Q: The target is a polyketide cyclase / dehydrase and lipid transport protein from Alphaproteobacteria.

Target sequence: MITDVMHIRCPAAKAYDFMADARNETRWNSGVAEVELRSGEPIGEGTQFMVVDKRGQHDVTITGYNRPETLSFVVRSASMDVQIDYLLTEADGVTTMTGRFNAKGKGAMRFMLPMLVPLIRRDLAREHANFIRLCETPG

Starting antibody Fv: VH: QVQLVQSGAEVKKTGSSVKVSCKASGYTFNRRGMHWVRQAPGQALEWMGHFYPKVGLIKYNDKFKGRVTLTVDRSMSTAYMELSSLRSEDTAMYYCKTRLDYIWYWGQGTMVTVSS VL: DIVMTQSPDSLAVSLGERATINCKSSQSLLYPDKSTNMLTWYQQKPGQPPKLLIYWASRRLSGVPDRFSGSGSGTDFTLTISSLQAEDVAVYYCQNDLTSVNTFGQGTKVEIK

Structure prediction before any mutation:
């Protein structure tokens, strides 16, 4: 379980929509090479994306969609599945966006995953800093 | 107006190498994979490999057993496919392709003719 | 890799008649299970790159004539030309679009009888 908290000077709906459309991830996540919508518009519960990162192709499904307050994903790959849950609250022009990441390794990764958590946490914080910056940019 | 413009036809001897270029325009080159496909005369289309420039992910069709090398020049938005140790059966049209918004865009093709 | 198999290898059809081309995949192309069939159909004329006709098994690309339609699900797919025209003489290919390894069927040549 990894928890990361973002404080974003933008409306909650803006941050929500930017995260929910995973095609935007190529803009804020340096490790993501391509994202394709595989289920159709509009974005909502059950929406599916194909994502290519440095380890290959994996699947992302929106499993919870409660705009602009809660957003959940399942990420499925050959080596692990990750449940991601975001909670957004807004006060005084600032959105607090709390992410919870629960990863379950497959095969040998079950034993390696605990040792990788510090690196994953560091990489996540870096990419979320990019996310914050883009959300705070006008437009 | 996505465009993929490939280098011109090549005539090569067996045992040599060929390098085909594919210059991309009309989209963000770094955020899409570039795929290479070939087609021998009268034969089916055959996927050769892909290169994702942003993260350096490369995958090759095992059929080519390390004879294919894919590279990119990000500053020129150009992808390259090099095929070494050419054989007569490598005579084919070579294409680059990329996908945007459910649509595959193809280069015009580069004919490579290999003769002894 | 997903193996794509087309039938028939060639097809002769009279002008104005229906042409039917089948494509089978070695694995389901439903992404991930029941949403979208990730199959692409191309038309290819001599000396030209393939031209995209149908994406997601059944969605016609803008500008493609209504006589072209795609159907099927899972592992079995069909391209239909409802009333064959002279300009439809070409080789037709299906492509796996589920994975980044985009394998192709062997092609179906359509000719006028």
């Amino acid at each position: 379980m990894i928890t990361d908290v973002m404080h974003i000077r933008c409306p909650a709906a803006k941050a929500y929509d930017f995260m929910a459309d995973a095609r935007n991830e190529t803009r804020w996540n340096s490790g993501v090479a391509e994202v394709e919508l595989r289920s159709g518009e509009p974005i909502g519960e059950g929406t599916q994306f194909m994502v290519v990162d440095k380890r290959g192709q994996h699947d992302v499904t929106i499993t919870g969609y409660n705009r602009p307050e809660t957003l959940s994903f399942v990420v499925r790959s050959a080596s692990m599945d990750v449940q991601i849950d975001y909670l957004l609250t807004e006060a005084d022009g600032v959105t607090t966006m709390t992410g919870r990441f629960n990863a379950k390794g497959k095969g040998a990764m079950r034993f390696m995953l605990p040792m990788l958590v510090p690196l994953i946490r560091r990489d996540l914080a870096r990419e979320h800093a990019n996310f914050i910056r883009l959300c705070e940019t006008p437009g | 107006q996505v465009q993929l413009v490939q280098s011109g036809a090549e005539v090569k001897k067996t045992g040599s190498s060929v390098k085909v270029s594919c210059k991309a325009s009309g989209y963000t080159f770094n955020r899409r994979g570039m795929h290479w496909v070939r087609q021998a005369p009268g034969q089916a289309l055959e996927w050769m490999g892909h290169f994702y420039p942003k993260v350096g992910l490369i995958k090759y069709n095992d059929k080519f057993k390390g004879r294919v090398t894919l590279t990119v020049d990000r500053s020129m938005s150009t992808a390259y496919m090099e095929l070494s140790s050419l054989r007569s059966e490598d005579t084919a049209m070579y294409y680059c392709k990329t996908r945007l918004d459910y649509i595959w865009y193809w280069g015009q093709g580069t004919m490579v003719t290999v003769s002894s | 890799d997903i193996v794509m198999t087309q039938s028939p290898d060639s097809l002769a059809v009279s002008l104005g008649e229906r042409a039917t081309i089948n494509c089978k995949s070695s694995q389901s192309l439903l992404y991930p299970d029941k949403s979208t069939n990730m199959l692409t159909w191309y038309q290819q004329k001599p000396g030209q790159p393939p031209k995209l006709l149908i994406y997601w098994a059944s969605r016609r690309l803008s500008g493609v004539p209504d006589r072209f339609s795609g159907s099927g699900s899972g592992t079995d797919f069909t391209l239909t030309i409802s009333s064959l025209q002279a300009e439809d003489v070409a080789v037709y290919y299906c492509q796996n679009d589920l994975t980044s390894v985009n394998t192709f069927g062997q092609g179906t040549k359509v000719e006028i009888k």

A: All structures and binding changes discussed here are computed predictions, not measurements.

Q: Numbering each chain sequentially, what happens with VH R99K and VL N102T?

A: The mutant outperforms the start in silico and becomes the reference. In CDR-H3, Lys99 keeps arginine's salt bridge to target Glu36, though it packs less against that residue, and still lies near the positive target Arg38. VH Tyr102 gains a hydrogen bond to the backbone of target Leu37. VL position 102 has no lasting target contact before or after, but neither mutation can be credited alone.

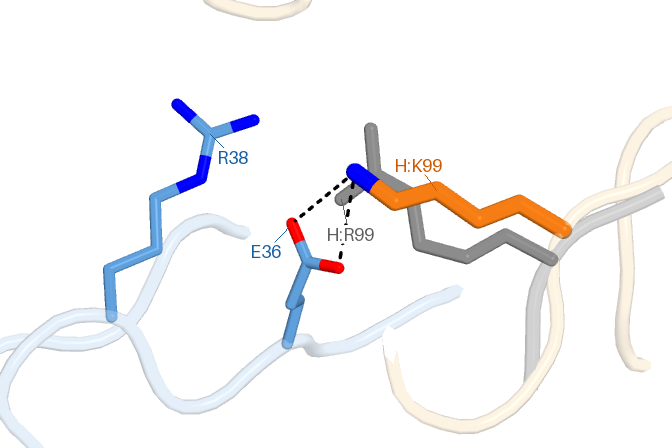
VH R99K beside target Glu36 and Arg38, with the old side chain gray, the new one orange and target residues blue. In every panel, a dashed line is a polar contact in that particular model; a bond that most other predictions lack is treated as absent in the text.

Q: What about VL D97N/S100D in CDR-L3?

A: Predicted binding is essentially unchanged, so the reference stays. VL positions 97 and 100 still hydrogen-bond to target Arg38 and Gln57, respectively. They use their backbones, which may explain the tolerance. Elsewhere, VH Tyr52 replaces the VH Gly33 backbone as a hydrogen-bond partner for target Glu34.

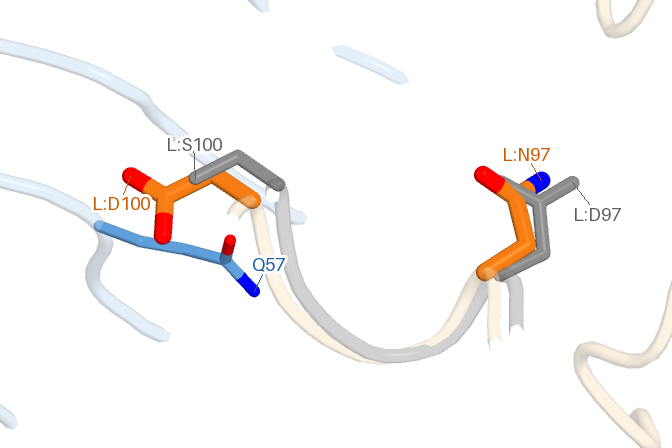
VL D97N/S100D with target Gln57.

Q: How does VH V55A fare in CDR-H2?

A: It is computed to be unfavorable and is dropped. Valine rests against target Gly31, Ala33 and Lys54, whereas alanine only grazes Gly31, probably leaving this patch underfilled. The bond from VH Tyr102 to target Leu37 also disappears.

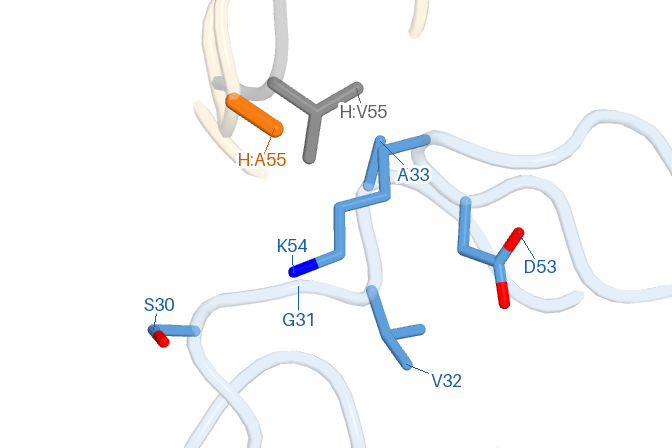
VH V55A near target Gly31, Ala33 and Lys54.

Q: And VH V55R?

A: Predicted binding is weaker than the reference's, so valine stays. Of valine's partners, arginine packs only against target Gly31, and it brings positive charge close to target Lys54, a likely source of repulsion. VH Leu57 and VL Trp56 gain packing, while VH Tyr102 again loses its bond to target Leu37.

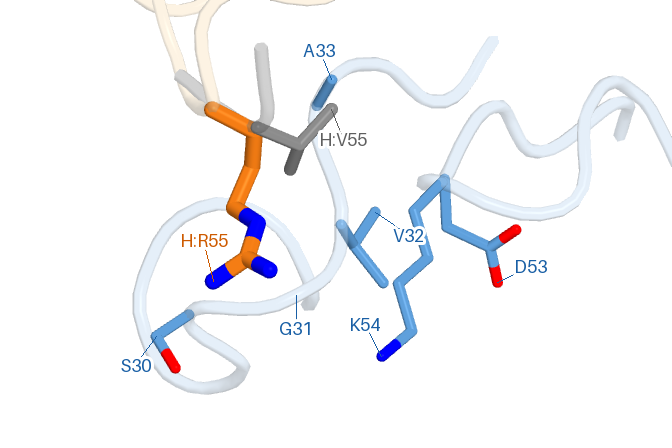
VH V55R near target Gly31, Ala33 and Lys54.

Q: What does VH R31S do in CDR-H1?

A: It is predicted to be tolerated, without displacing the reference. Arginine lies against target Arg27, while serine only brushes target Ala33 and Glu34. That arginine contact seems to contribute little here.

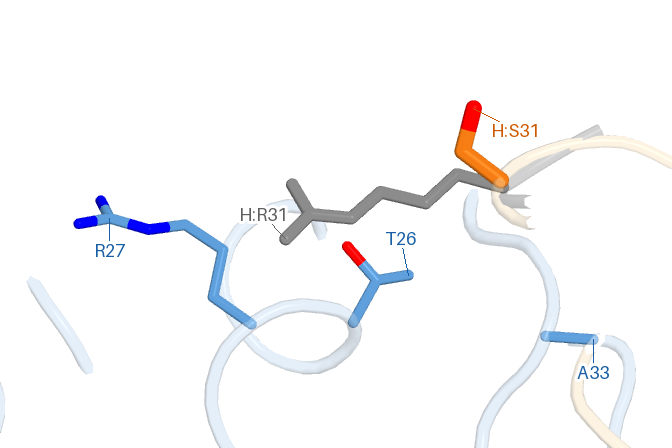
VH R31S with target Thr26, Arg27 and Ala33.

Q: How does VL K34N/T36N/V101P compare?

A: This mutant is predicted to be advantageous, and all three mutations carry forward. In CDR-L1, Asn34 gives up lysine's packing against target Ser39, Gly46 and Gln48, while Asn36 preserves threonine's hydrogen bond to the target Arg38 backbone. In CDR-L3, Pro101, like valine, makes no persistent contact, but a hydrogen bond to target Gln57 passes from VL Ser100 to VL Thr99. VL Tyr31 also gains packing against target Met50. Proline might reshape its loop, though the contacts single out no cause.

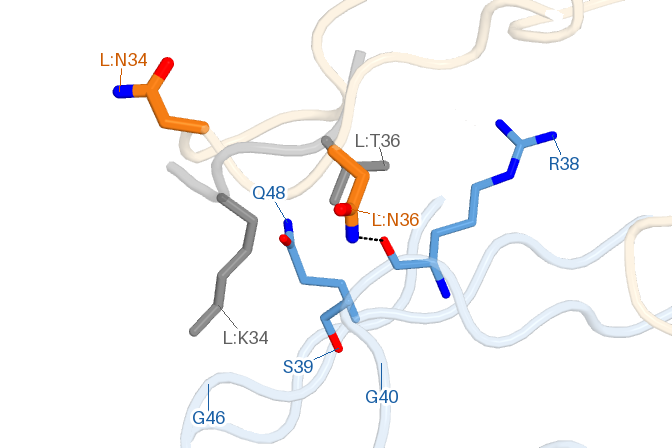
VL K34N/T36N with target Arg38, Ser39, Gly46 and Gln48.

Q: What about VL D33G in CDR-L1?

A: Predicted binding is stronger, making this the reference. Aspartate's hydrogen bond to target Gln48 goes, and glycine hardly reaches that residue. However, VL Asn34 gains a bond to the target Arg38 backbone, and VH Arg32 and Lys99 settle against target Glu34 and Glu36, respectively, although VH Tyr102 loses its contacts with target Glu36 and Leu37. Glycine's backbone freedom may let its neighbors sit better.

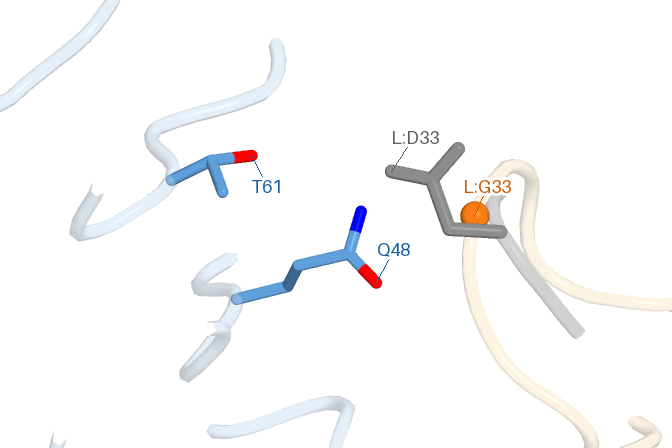
VL D33G with target Gln48 and Thr61.

Q: What follows from VH R32E/Y52R?

A: It underperforms badly in silico and is discarded. VH Arg32 packs against target Glu34, whereas glutamate there puts two negative charges together. VH Arg52 keeps tyrosine's packing against target Ala33 and Val52 and forms a salt bridge to Glu34. Yet the pose shifts, and the VH Gly33 and VL Leu98 backbones lose their bonds to target Glu34 and Gln57. Repulsion is a plausible cause, but either mutation could contribute.

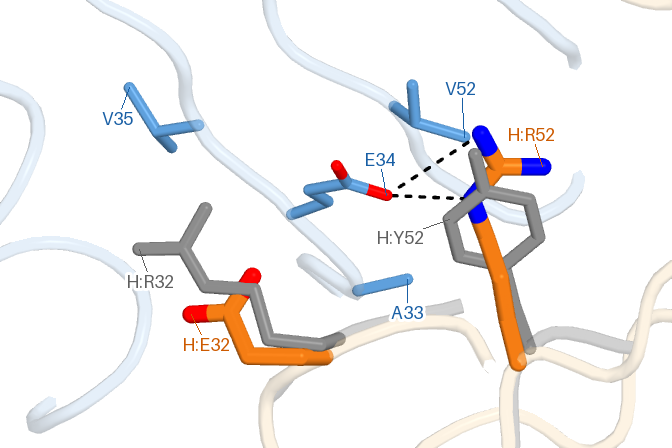
VH R32E/Y52R with target Ala33, Glu34 and Val52.

Q: And VL G33L/N36Y?

A: Predicted binding is much weaker, so the reference holds. VL Leu33 makes as little contact with target Gln48 as glycine does. VL Tyr36 lies across target Arg38, Ser39 and Gly40 but lacks asparagine's hydrogen bonds to their stretch of backbone. VL Asn34 also loses its bonds to target Arg38 and Gln48. Added bulk appears a poor substitute for this polar network.

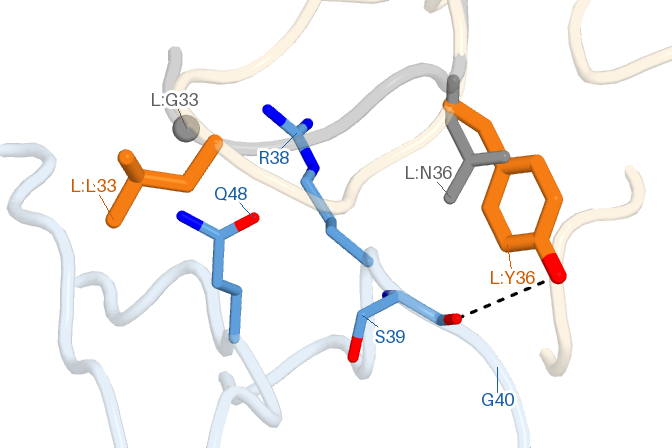
VL G33L/N36Y with target Arg38, Ser39, Gly40 and Gln48.

Q: How about VH G33Q with VL P32A?

A: The pair is computed to be highly unfavorable and is not kept. VH Gln33 replaces glycine's backbone hydrogen bond to target Glu34 with a side-chain one, and VH Arg31 loses contact with target Thr26 and Arg27. VL Ala32 lacks the backbone bond that proline makes to target Gln48. Either loop, or both, may be disturbed.

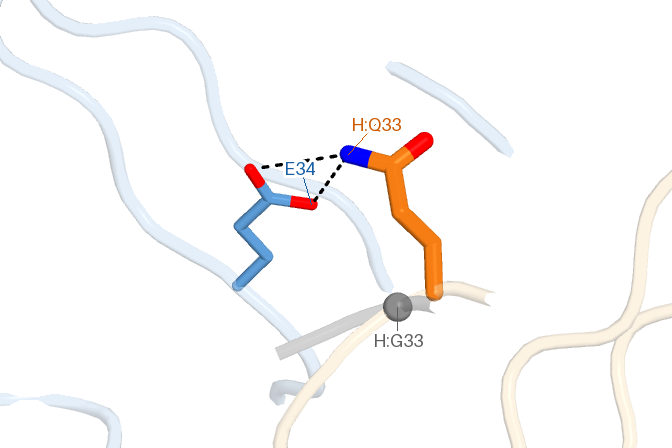
VH G33Q beside target Glu34.

Q: What of VH R31V with VL P32V?

A: This mutant underperforms the reference in silico and is set aside. VH Val31 trades arginine's packing against target Thr26 and Arg27 for glancing contact with Ala33 and Glu34. VL Val32 keeps the backbone bond to target Gln48 and adds packing against Gln48 and Asp59, but VL Asn34 loses its bonds to target Arg38 and Gln48. The earlier tolerance of VH R31S points tentatively to the VL mutation.

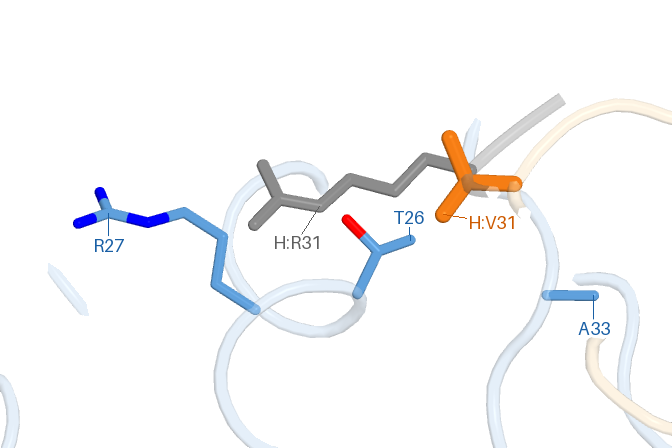
VH R31V with target Thr26, Arg27 and Ala33.

Q: What if VH K99R and VL G33D restore two starting residues?

A: That is predicted to be severely damaging, and the reference stands. VH Arg99 keeps lysine's salt bridge to target Glu36 and adds one to Glu34, while VL Asp33, like glycine, only skims target Gln48. The contacts do not explain the drop, though it agrees with the earlier computed benefit of VL D33G alone.

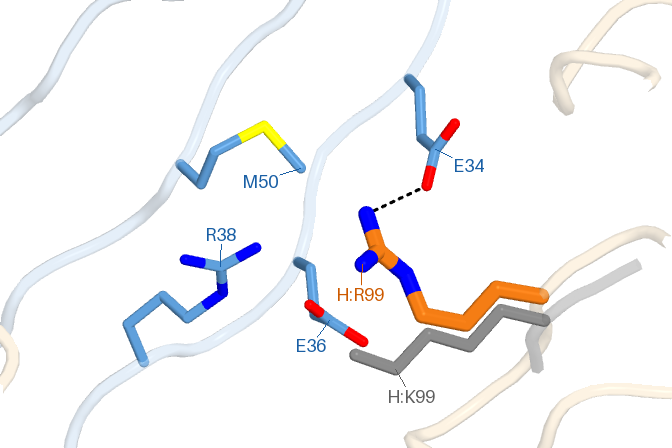
VH K99R with target Glu34, Glu36, Arg38 and Met50.

Q: How does VH Y52D/K54Y with VL Y31H fare?

A: Predicted binding is far weaker, and none of these carries forward. In the reference, VH Tyr52 covers target Ala33, Glu34 and Val52, and VH Lys54 hydrogen-bonds to the backbone of target Thr26, Asn29 and Val32. VL Tyr31 packs against target Arg38, Gln48 and Asp59 and bonds to Asp59. The mutant cannot be placed reliably on the target, so its contacts are unknown and no single mutation can be blamed.

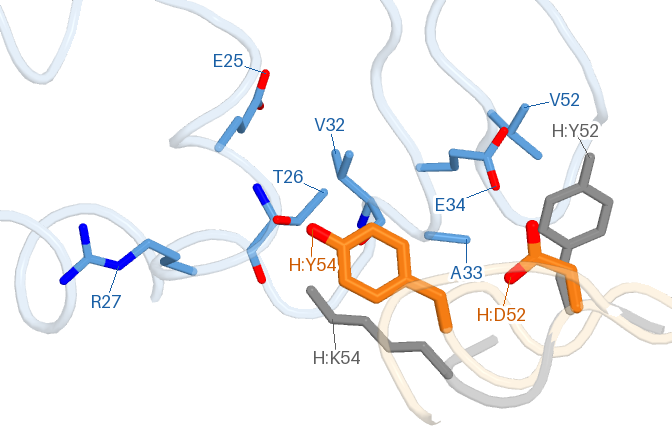
VH Y52D/K54Y laid onto the reference pose, with target Thr26, Val32, Ala33, Glu34 and Val52.

Q: And VH V55W?

A: It is computed to be strongly unfavorable, so valine remains. Tryptophan keeps valine's partners and also reaches target Val32 and Asp53. Despite other added contacts, VH Gly33 loses its bond to target Glu34, and VH Arg31 leaves target Arg27. The large ring may displace neighboring residues. With alanine and arginine also unfavorable, the site seems to suit a medium-sized nonpolar side chain.

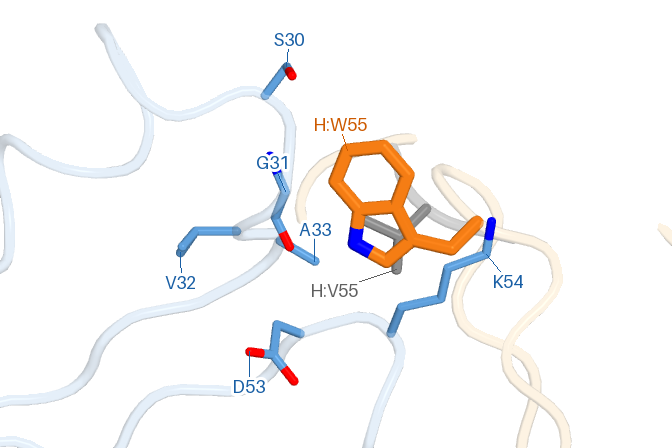
VH V55W near target Gly31, Val32, Ala33, Asp53 and Lys54.

Q: Which design is best overall?

A: The one carrying VH R99K and VL D33G/K34N/T36N/V101P/N102T. Its predicted binding is far stronger than the start's, and its interface is modelled with confidence.

Final sequence: VH: QVQLVQSGAEVKKTGSSVKVSCKASGYTFNRRGMHWVRQAPGQALEWMGHFYPKVGLIKYNDKFKGRVTLTVDRSMSTAYMELSSLRSEDTAMYYCKTKLDYIWYWGQGTMVTVSS VL: DIVMTQSPDSLAVSLGERATINCKSSQSLLYPGNSNNMLTWYQQKPGQPPKLLIYWASRRLSGVPDRFSGSGSGTDFTLTISSLQAEDVAVYYCQNDLTSPTTFGQGTKVEIK

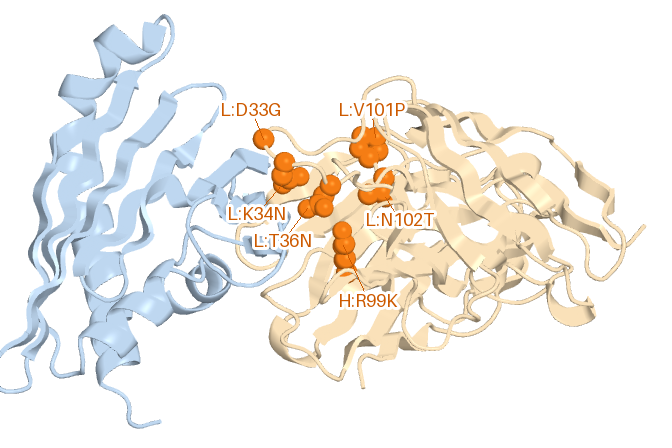
The final complex, with the target pale blue, the binder pale orange and side chains that differ from the start as orange spheres.

Q: What does this target want from a binder?

A: On VH, the predictions favor Lys54 donating hydrogen bonds to the target backbone, aromatic Tyr52 and compact Val55 around target Ala33, and Arg32 and Gly33 at target Glu34. Lys99 supplies a positive partner for target Glu36, while position 31 accepts serine.

On VL, they favor aromatic Tyr31 at target Asp59, Pro32 followed by flexible Gly33, and small polar Asn34 and Asn36 bonding to the backbone around target Arg38. VL Met38, Trp56 and the Leu98 backbone also meet that arginine. Of all these preferences, VH Val55 and VL Gly33 have the support of single mutations; the others rest on combined mutations or contacts alone.

The predictions argue against shrinking or enlarging VH Val55, bringing negative charge near target Glu34, and exchanging CDR-L1 hydrogen bonds for bulk. Extra packing or another salt bridge does not by itself mean stronger predicted binding.